Shaping a nanobody against a glyoxalase superfamily protein

The target is a Glyoxalase/Bleomycin resistance protein/Dioxygenase superfamily protein from Roseobacteraceae, or possibly one domain of it: MTVRTLAPMLPVADIDAARDFLRDCLGFEETYRDDNHSYCERDNGVIRLINAPPDADMDDPARQLVIYMDVDDADDIYAKHKNALEALPDRHFRAPFDRPYGQREFHAIHGPFLFMVGHKIKGAQ

The starting binder is a 113-residue nanobody (VHH): EVQLVESGGGVVQPGGSLRLSCVASRIKYSSYDMAWYRQTPGNQRDWLATIVRGSFTKYADSVKGRFTVSRDNAKNTVYLQMNSLRPEDTALYYCRDDLRDYWGQGTLVTVSS

Computed backbone of the complex, before any changes:
Amino acid sequence: MTVRTLAPMLPVADIDAARDFLRDCLGFEETYRDDNHSYCERDNGVIRLINAPPDADMDDPARQLVIYMDVDDADDIYAKHKNALEALPDRHFRAPFDRPYGQREFHAIHGPFLFMVGHKIKGAQ
Amino acid sequence: EVQLVESGGGVVQPGGSLRLSCVASRIKYSSYDMAWYRQTPGNQRDWLATIVRGSFTKYADSVKGRFTVSRDNAKNTVYLQMNSLRPEDTALYYCRDDLRDYWGQGTLVTVSS
């Protein structure tokens, strides 16, 4: 087994703002920072924030990405971060709900990135 | 005023195909989380398909492999391509904006020999 980790590099308009979103809404911890890069961790999950080009259109649908966080308990994570999540702009979060295909999830958006945080409902396939 | 309008329903023979459209209008943000449901008389609405953004899709077992959901985010339009239609697919088809909990009025699909 030679793959040690998988760390997506997400281009963002403002590394500090994105780092704060990951910390406050999703419980990541910044473990390394320089001018061009923030390395954020939670448990075995890793995200690398990098500067988008200065002229990038962050509203361009081609920049959109969905990141799924498989967690033990989406309600527990939501409850611990509820104040920060509910302070997000209108329609940039969704409180925990059940998918018809047996996942319980909450959602949070920063820029072009949609974080879907969910767990399998007990007994679901 | 947010409005979802389904279209493309009609009468088709078994084995045929139809493509449904759902147009969302007057929404400040494109909904990232859209779904298709269907309903027969006397029954609850059944979930068929979910699409998140442009590419994350999930299907109910009853339609998997026959139906395909897709979207054009620039037009706030979601499609349901229905192939290999069967008489049991006869229903009123709804799109739903799962984020905003809005439903369209439905479009009727009738599959009859």

The site spans strands and loops of the target. It offers positive charges at Arg91, Arg94 and Arg99, nonpolar side chains at Val66, Ile109, Leu114 and Met116, and a loop bearing Pro100 and Tyr101. Numbering runs sequentially along each chain and follows no antibody scheme.

All structures and binding outcomes here come from computation, not measurement. Each step makes substitutions in the best design so far, called the reference, which stays unchanged unless a variant is said to replace it.

1. Problem: How does T50I rate as a change to the binder's predicted binding? Solution: Neutral, most likely. In CDR2, binder Thr50 only grazes target Arg99 and Tyr101. The more hydrophobic isoleucine rests against Tyr101, but the added contact brings no clear gain, and the starting design remains the reference.

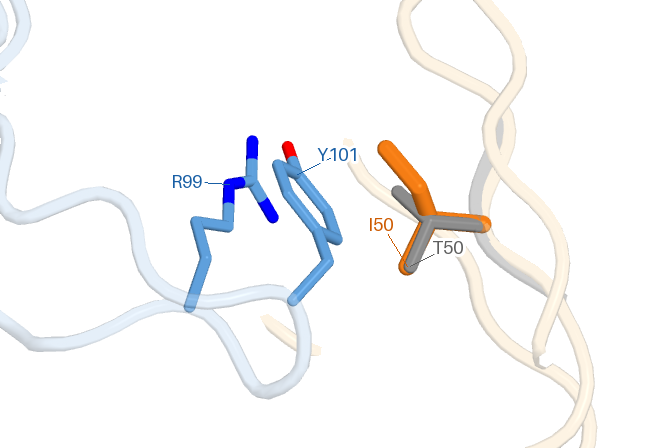
T50I is shown near target Arg99 and Tyr101, with the old side chain gray, the new one orange and target residues blue. Each close-up shows one of several predicted models, with close polar atoms joined by dashes; some don't hold up in repeat predictions, and the text doesn't count them.

2. Problem: Does Y32F/F56Y/L99I cost us anything in binding? Solution: Yes, a large loss is predicted. In the reference, binder Tyr32 in CDR1 hydrogen-bonds to target His107 and lies against it, Ile109 and Leu114. Binder Phe56 in CDR2 brushes target Tyr101 and Met116, while binder Leu99 in CDR3 leans on target Arg91 and Arg94. The variant cannot be placed reliably. Losing the Tyr32 hydroxyl may matter, but the three substitutions cannot be separated.

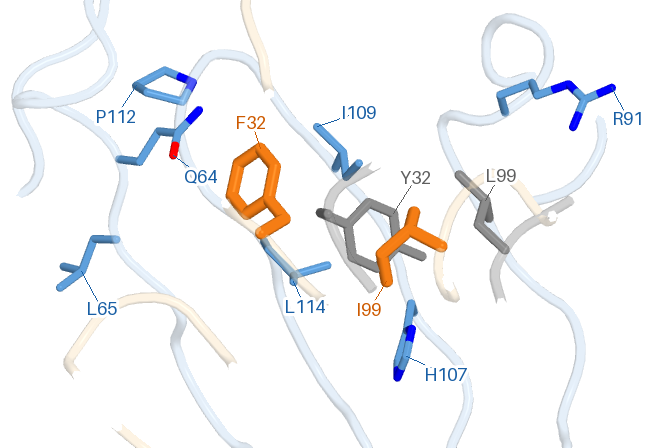
Y32F and L99I are shown with target residues including Arg91, His107, Ile109 and Leu114.

3. Problem: Is the modelled effect of D33R on affinity enhancing, neutral or detrimental? Solution: Strongly detrimental. Binder Asp33 in CDR1 forms salt bridges with target Arg94 and Arg99. With arginine there, no dependable complex emerges, plausibly because a long, positive side chain now faces two positive partners.

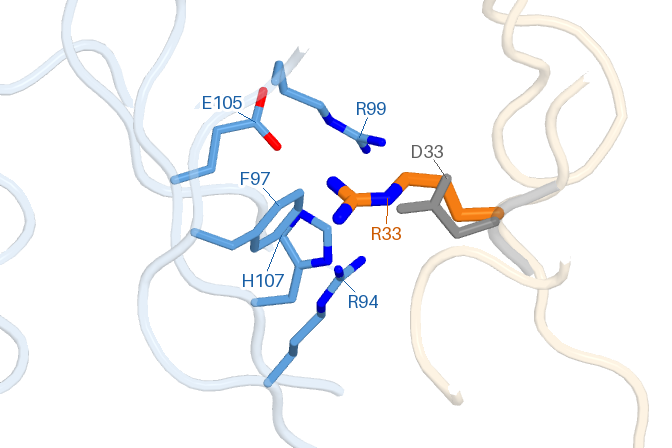
D33R is laid onto the reference pose near target Arg94, Phe97 and Arg99.

4. Problem: Is the D98W variant better, worse or the same as the reference for binding the target? Solution: Far worse, by prediction. Binder Asp98 in CDR3 makes a salt bridge to target Arg99 and a backbone hydrogen bond to target Arg94. The variant has no trustworthy pose. Tryptophan removes the charge and adds much bulk, and either could be responsible.

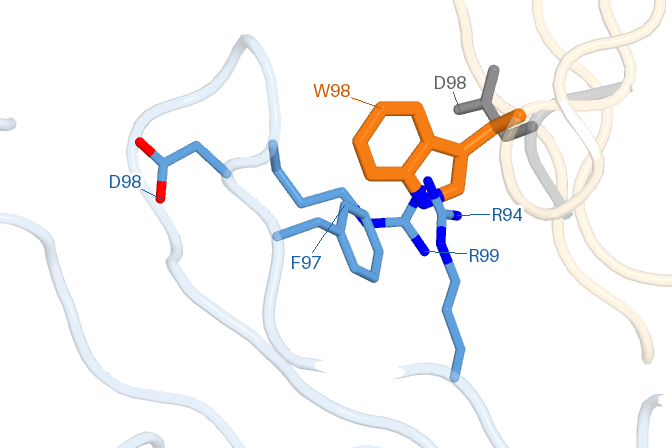
D98W is laid onto the reference pose beside target Arg94, Phe97 and Arg99.

5. Problem: How would you rate V52F for predicted binding? Solution: Very harmful, most likely. Binder Val52 in CDR2 sits against target Met116. Phenylalanine keeps that contact and also reaches target Arg99 and Tyr101. Elsewhere, binder Arg100 gains a salt bridge to target Asp90, but binder Asp33 loses its bridge to target Arg94. The ring may crowd the charged cluster, so touching more of the target need not help.

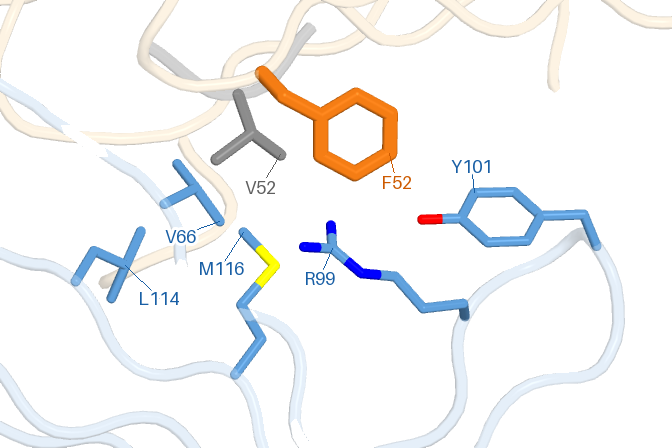
V52F is shown among target Val66, Arg99, Tyr101, Leu114 and Met116.

6. Problem: Does L99N cost any binding? Solution: No, it is predicted to gain binding. Binder Leu99 presses against target Arg91 and Arg94, whereas asparagine just skims Arg94. A small polar side chain probably suits these charged surroundings better than a hydrocarbon, despite making less contact. The L99N variant becomes the reference.

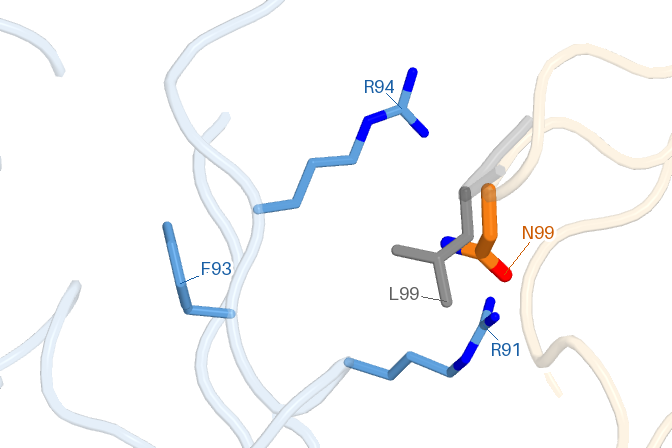
L99N is shown beside target Arg91, Phe93 and Arg94.

7. Problem: With binder Asn99 in place, how would you classify the effect of T50I on computed affinity? Solution: Detrimental. As in step 1, threonine's faint contact with target Arg99 and Tyr101 gives way to isoleucine packing against Tyr101. These contacts do not explain why the outcome differs.

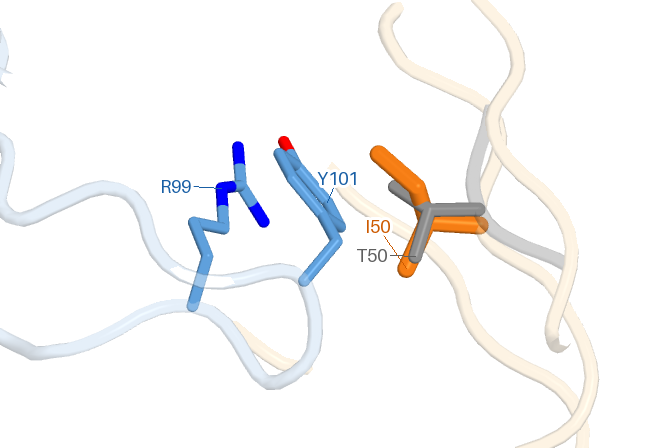
T50I is shown next to target Arg99 and Tyr101.

8. Problem: Is F56G expected to bind better than, worse than or the same as the reference? Solution: Far worse. Binder Phe56 rests on target Met116 in this reference, and glycine makes no lasting contact. The binder shifts: its Lys28 pairs with target Asp57 and its Ser30 meets target Pro61 and Gln64, while its Tyr32 lets go of target His107 and Ile109. The ring may help seat the binder, or glycine may loosen CDR2.

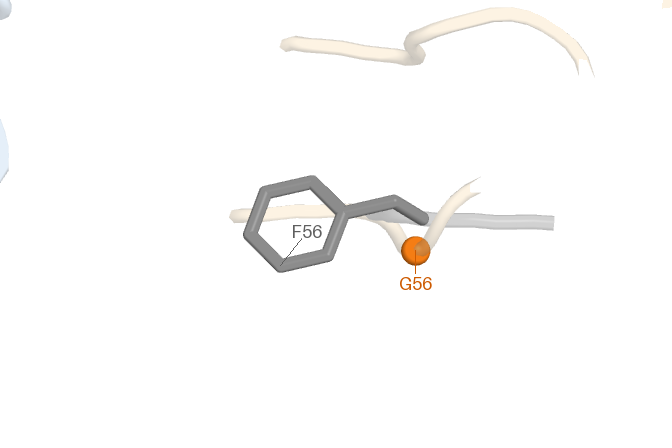
F56G is shown with the old binder laid onto the new pose and no target residue close enough to draw.

9. Problem: How does D33Y/S55R/R100Y rate for modelled binding? Solution: Very harmful, most likely. In the reference, binder Asp33 bridges target Arg94 and Arg99, binder Ser55 in CDR2 has no stable partner, and binder Arg100 in CDR3 lies near the like charge of target Arg91. The variant yields no reliable complex. Losing the aspartate plausibly outweighs any relief from repulsion, though this step does not isolate it.

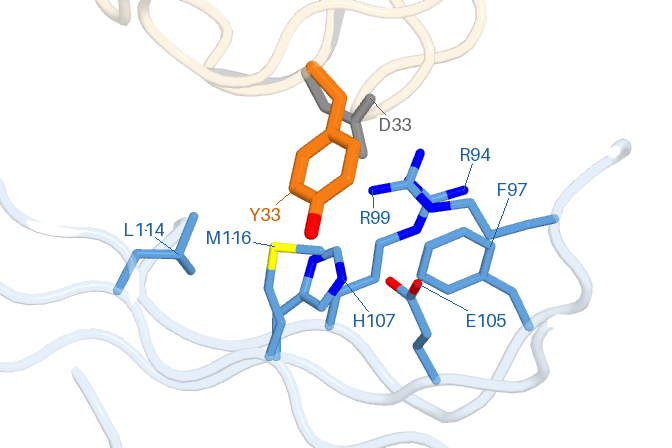
D33Y is laid onto the reference pose near target Arg94, Arg99 and His107.

10. Problem: Does D33L/R53H/R100L cost us binding? Solution: Yes, the predicted loss is large. Besides replacing the binder's salt-bridging Asp33 and its Arg100 near target Arg91, this variant removes binder Arg53. That CDR2 residue lies along target Gln64, Val66 and Leu114 and hydrogen-bonds to the backbone of target Pro112. No convincing pose remains. Leucine cannot form salt bridges and histidine lacks arginine's reach, but each substitution's share is unknown.

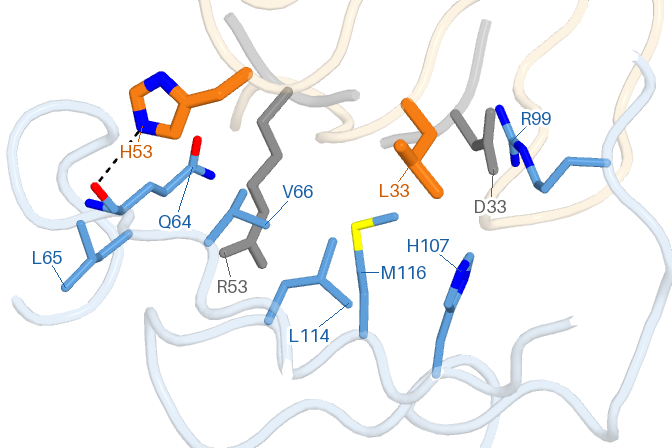
R53H and D33L are shown with target residues including Gln64, Val66, Arg99 and Leu114.

11. Problem: Is G54Q enhancing, neutral or detrimental for predicted affinity? Solution: Enhancing. Neither glycine nor glutamine at this CDR2 position touches the target consistently, so contacts offer no explanation. One possibility is that replacing a flexible glycine steadies the loop. The reference now carries G54Q/L99N.

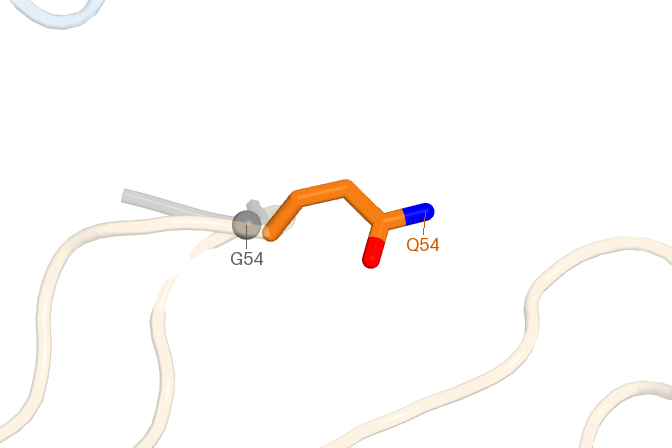
G54Q is shown with no target residue near enough to draw.

12. Problem: With binder Gln54 also present, is T50I better, worse or the same for binding? Solution: Far worse, as modelled. Isoleucine again packs against target Tyr101, where threonine only grazes it and target Arg99. This time binder Tyr29 moves from target Arg91 to target Pro61, and binder Arg100 comes up against Arg91. That meeting of positive charges may contribute to the loss.

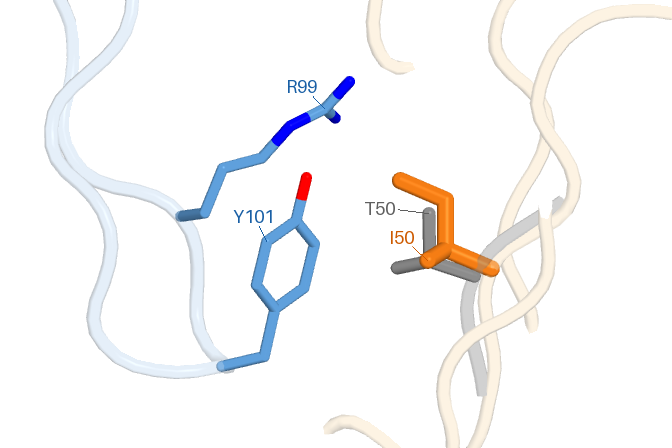
T50I is drawn with target Arg99 and Tyr101.

13. Problem: How would you rate T57I as a change to computed binding? Solution: Neutral, most likely. Binder position 57 in CDR2 has no persistent target contact with either side chain. Binder Arg53 gains a hydrogen bond to the backbone of target Leu65, without a clear benefit, and the substitution is not kept.

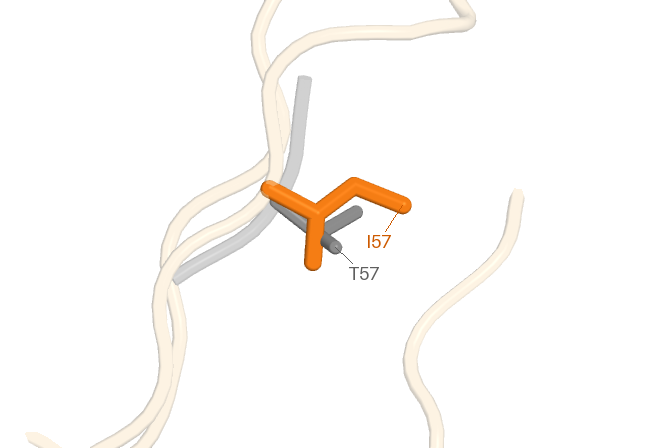
T57I is shown with no target residue close enough to include.

14. Problem: Does Y29R/S30L/T50I cost anything in binding? Solution: Yes, binding is expected to weaken. In CDR1, binder Tyr29 rests on target Arg91, whereas arginine only brushes target Asp59. Binder position 30 has no steady partner before or after, and binder Ile50 again meets target Tyr101. Binder Asp98 gains a salt bridge to target Arg94, but binder Arg100 approaches target Arg91. Lost tyrosine packing and repulsion are both candidates, and T50I is already unfavorable alone on this reference.

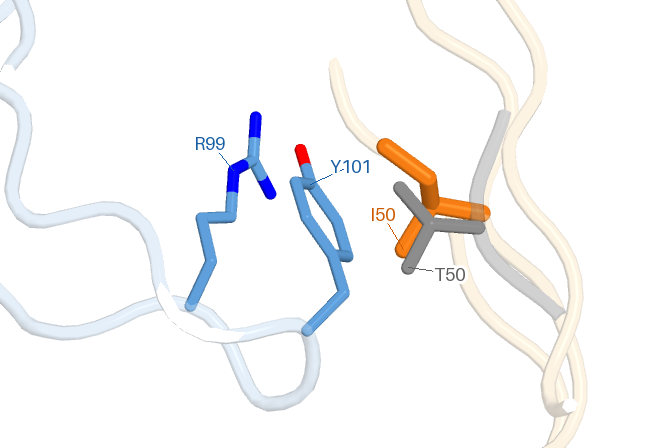
T50I, one of this step's substitutions, is shown near target Arg99 and Tyr101.

15. Problem: How would you classify the effect of D33A on modelled affinity? Solution: Strongly detrimental. Alanine removes the binder carboxylate that pairs with target Arg94 and Arg99, and the variant cannot be positioned with confidence. Unlike arginine in step 3, alanine adds neither bulk nor positive charge, which suggests that losing the acidic group is damaging in itself.

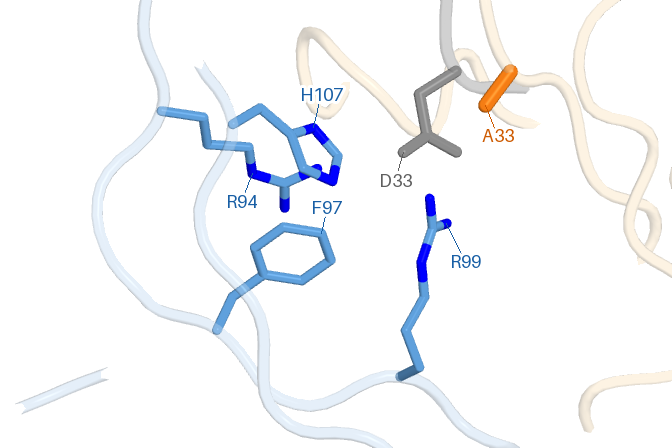
D33A is shown with target Arg94, Phe97, Arg99 and His107.

16. Problem: Is T50I/T57I/N99E predicted to bind better than, worse than or the same as the reference? Solution: Better. Where binder Asn99 skims target Arg94, glutamate forms a salt bridge with target Arg91. Binder Ile50 turns threonine's light touch into packing against target Pro100 and Tyr101, while binder position 57 still lacks a steady contact. Binder Tyr29 gains a hydrogen bond to target Arg91 and binder Phe56 reaches target Tyr68 and Tyr101, although binder Tyr32 loses its packing against target His107. The new charge pair is a plausible contributor, but the gain belongs to the combination. All three substitutions join the reference.

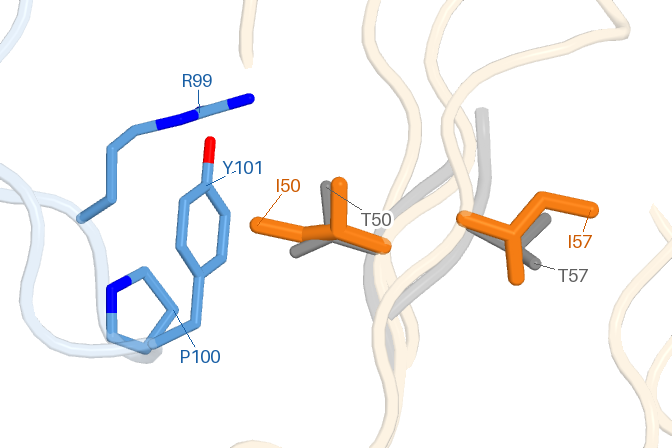
T50I and T57I are shown with target Arg99, Pro100 and Tyr101.

17. Problem: How does E99V rate for predicted binding? Solution: Harmful, most likely. Binder Glu99 pairs with target Arg91, whereas valine merely grazes target Arg94. Binder Tyr29 also loses both its hydrogen bond and its packing with Arg91. This single substitution supports a role for the glutamate, which may hold Arg91 where the tyrosine can meet it. The reference keeps Glu99.

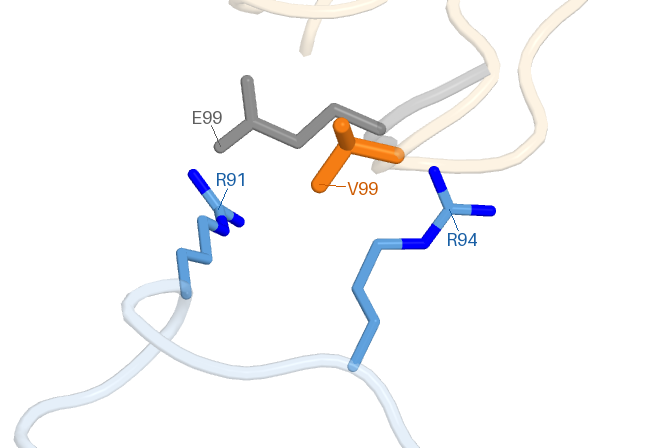
E99V is shown beside target Arg91 and Arg94.

The best design overall comes from step 16, carries T50I/G54Q/T57I/L99E relative to the start, and is predicted to bind far better, with a confidently modelled interface: EVQLVESGGGVVQPGGSLRLSCVASRIKYSSYDMAWYRQTPGNQRDWLAIIVRQSFIKYADSVKGRFTVSRDNAKNTVYLQMNSLRPEDTALYYCRDDERDYWGQGTLVTVSS

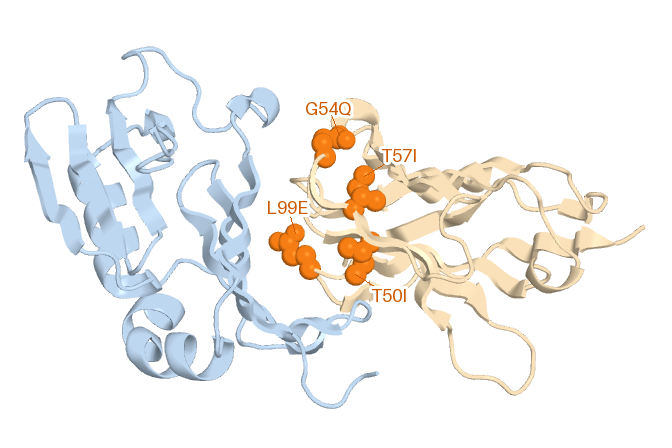
The whole final complex is shown with the target pale blue, the binder pale orange and side chains that differ from the start as orange spheres.

The predictions favor a binder that meets this target's arginines with acidic side chains. Binder Asp33 and Asp98 pair with target Arg94 and Arg99, and every variant replacing either one fares far worse. Binder position 99 appears to prefer polar to hydrophobic side chains, and in the best design glutamate engages target Arg91 alongside binder Tyr29.

Around those charges, the favored design uses aromatic and nonpolar packing. Binder Tyr32 hydrogen-bonds to target His107 and covers target Ile109 and Leu114. A compact Val52 and an aromatic Phe56 on the binder share target Met116, and the binder's long Arg53 lies across target Gln64, Val66 and Leu114. Binder Trp47, Ile50 and Lys58 meet the target loop at Tyr101. The evidence is thinner for binder Tyr29, Tyr32 and Arg53, which change only in combinations, and Trp47 and Lys58 are never varied. Away from direct contact, glutamine is favored over glycine at binder position 54.

The predictions argue against removing the binder's interface aspartates, placing a bulky ring at position 52, or stripping position 56 to glycine. They also call for care with isoleucine at position 50, which is neutral or unfavorable alone and appears in an improved design only together with Ile57 and Glu99.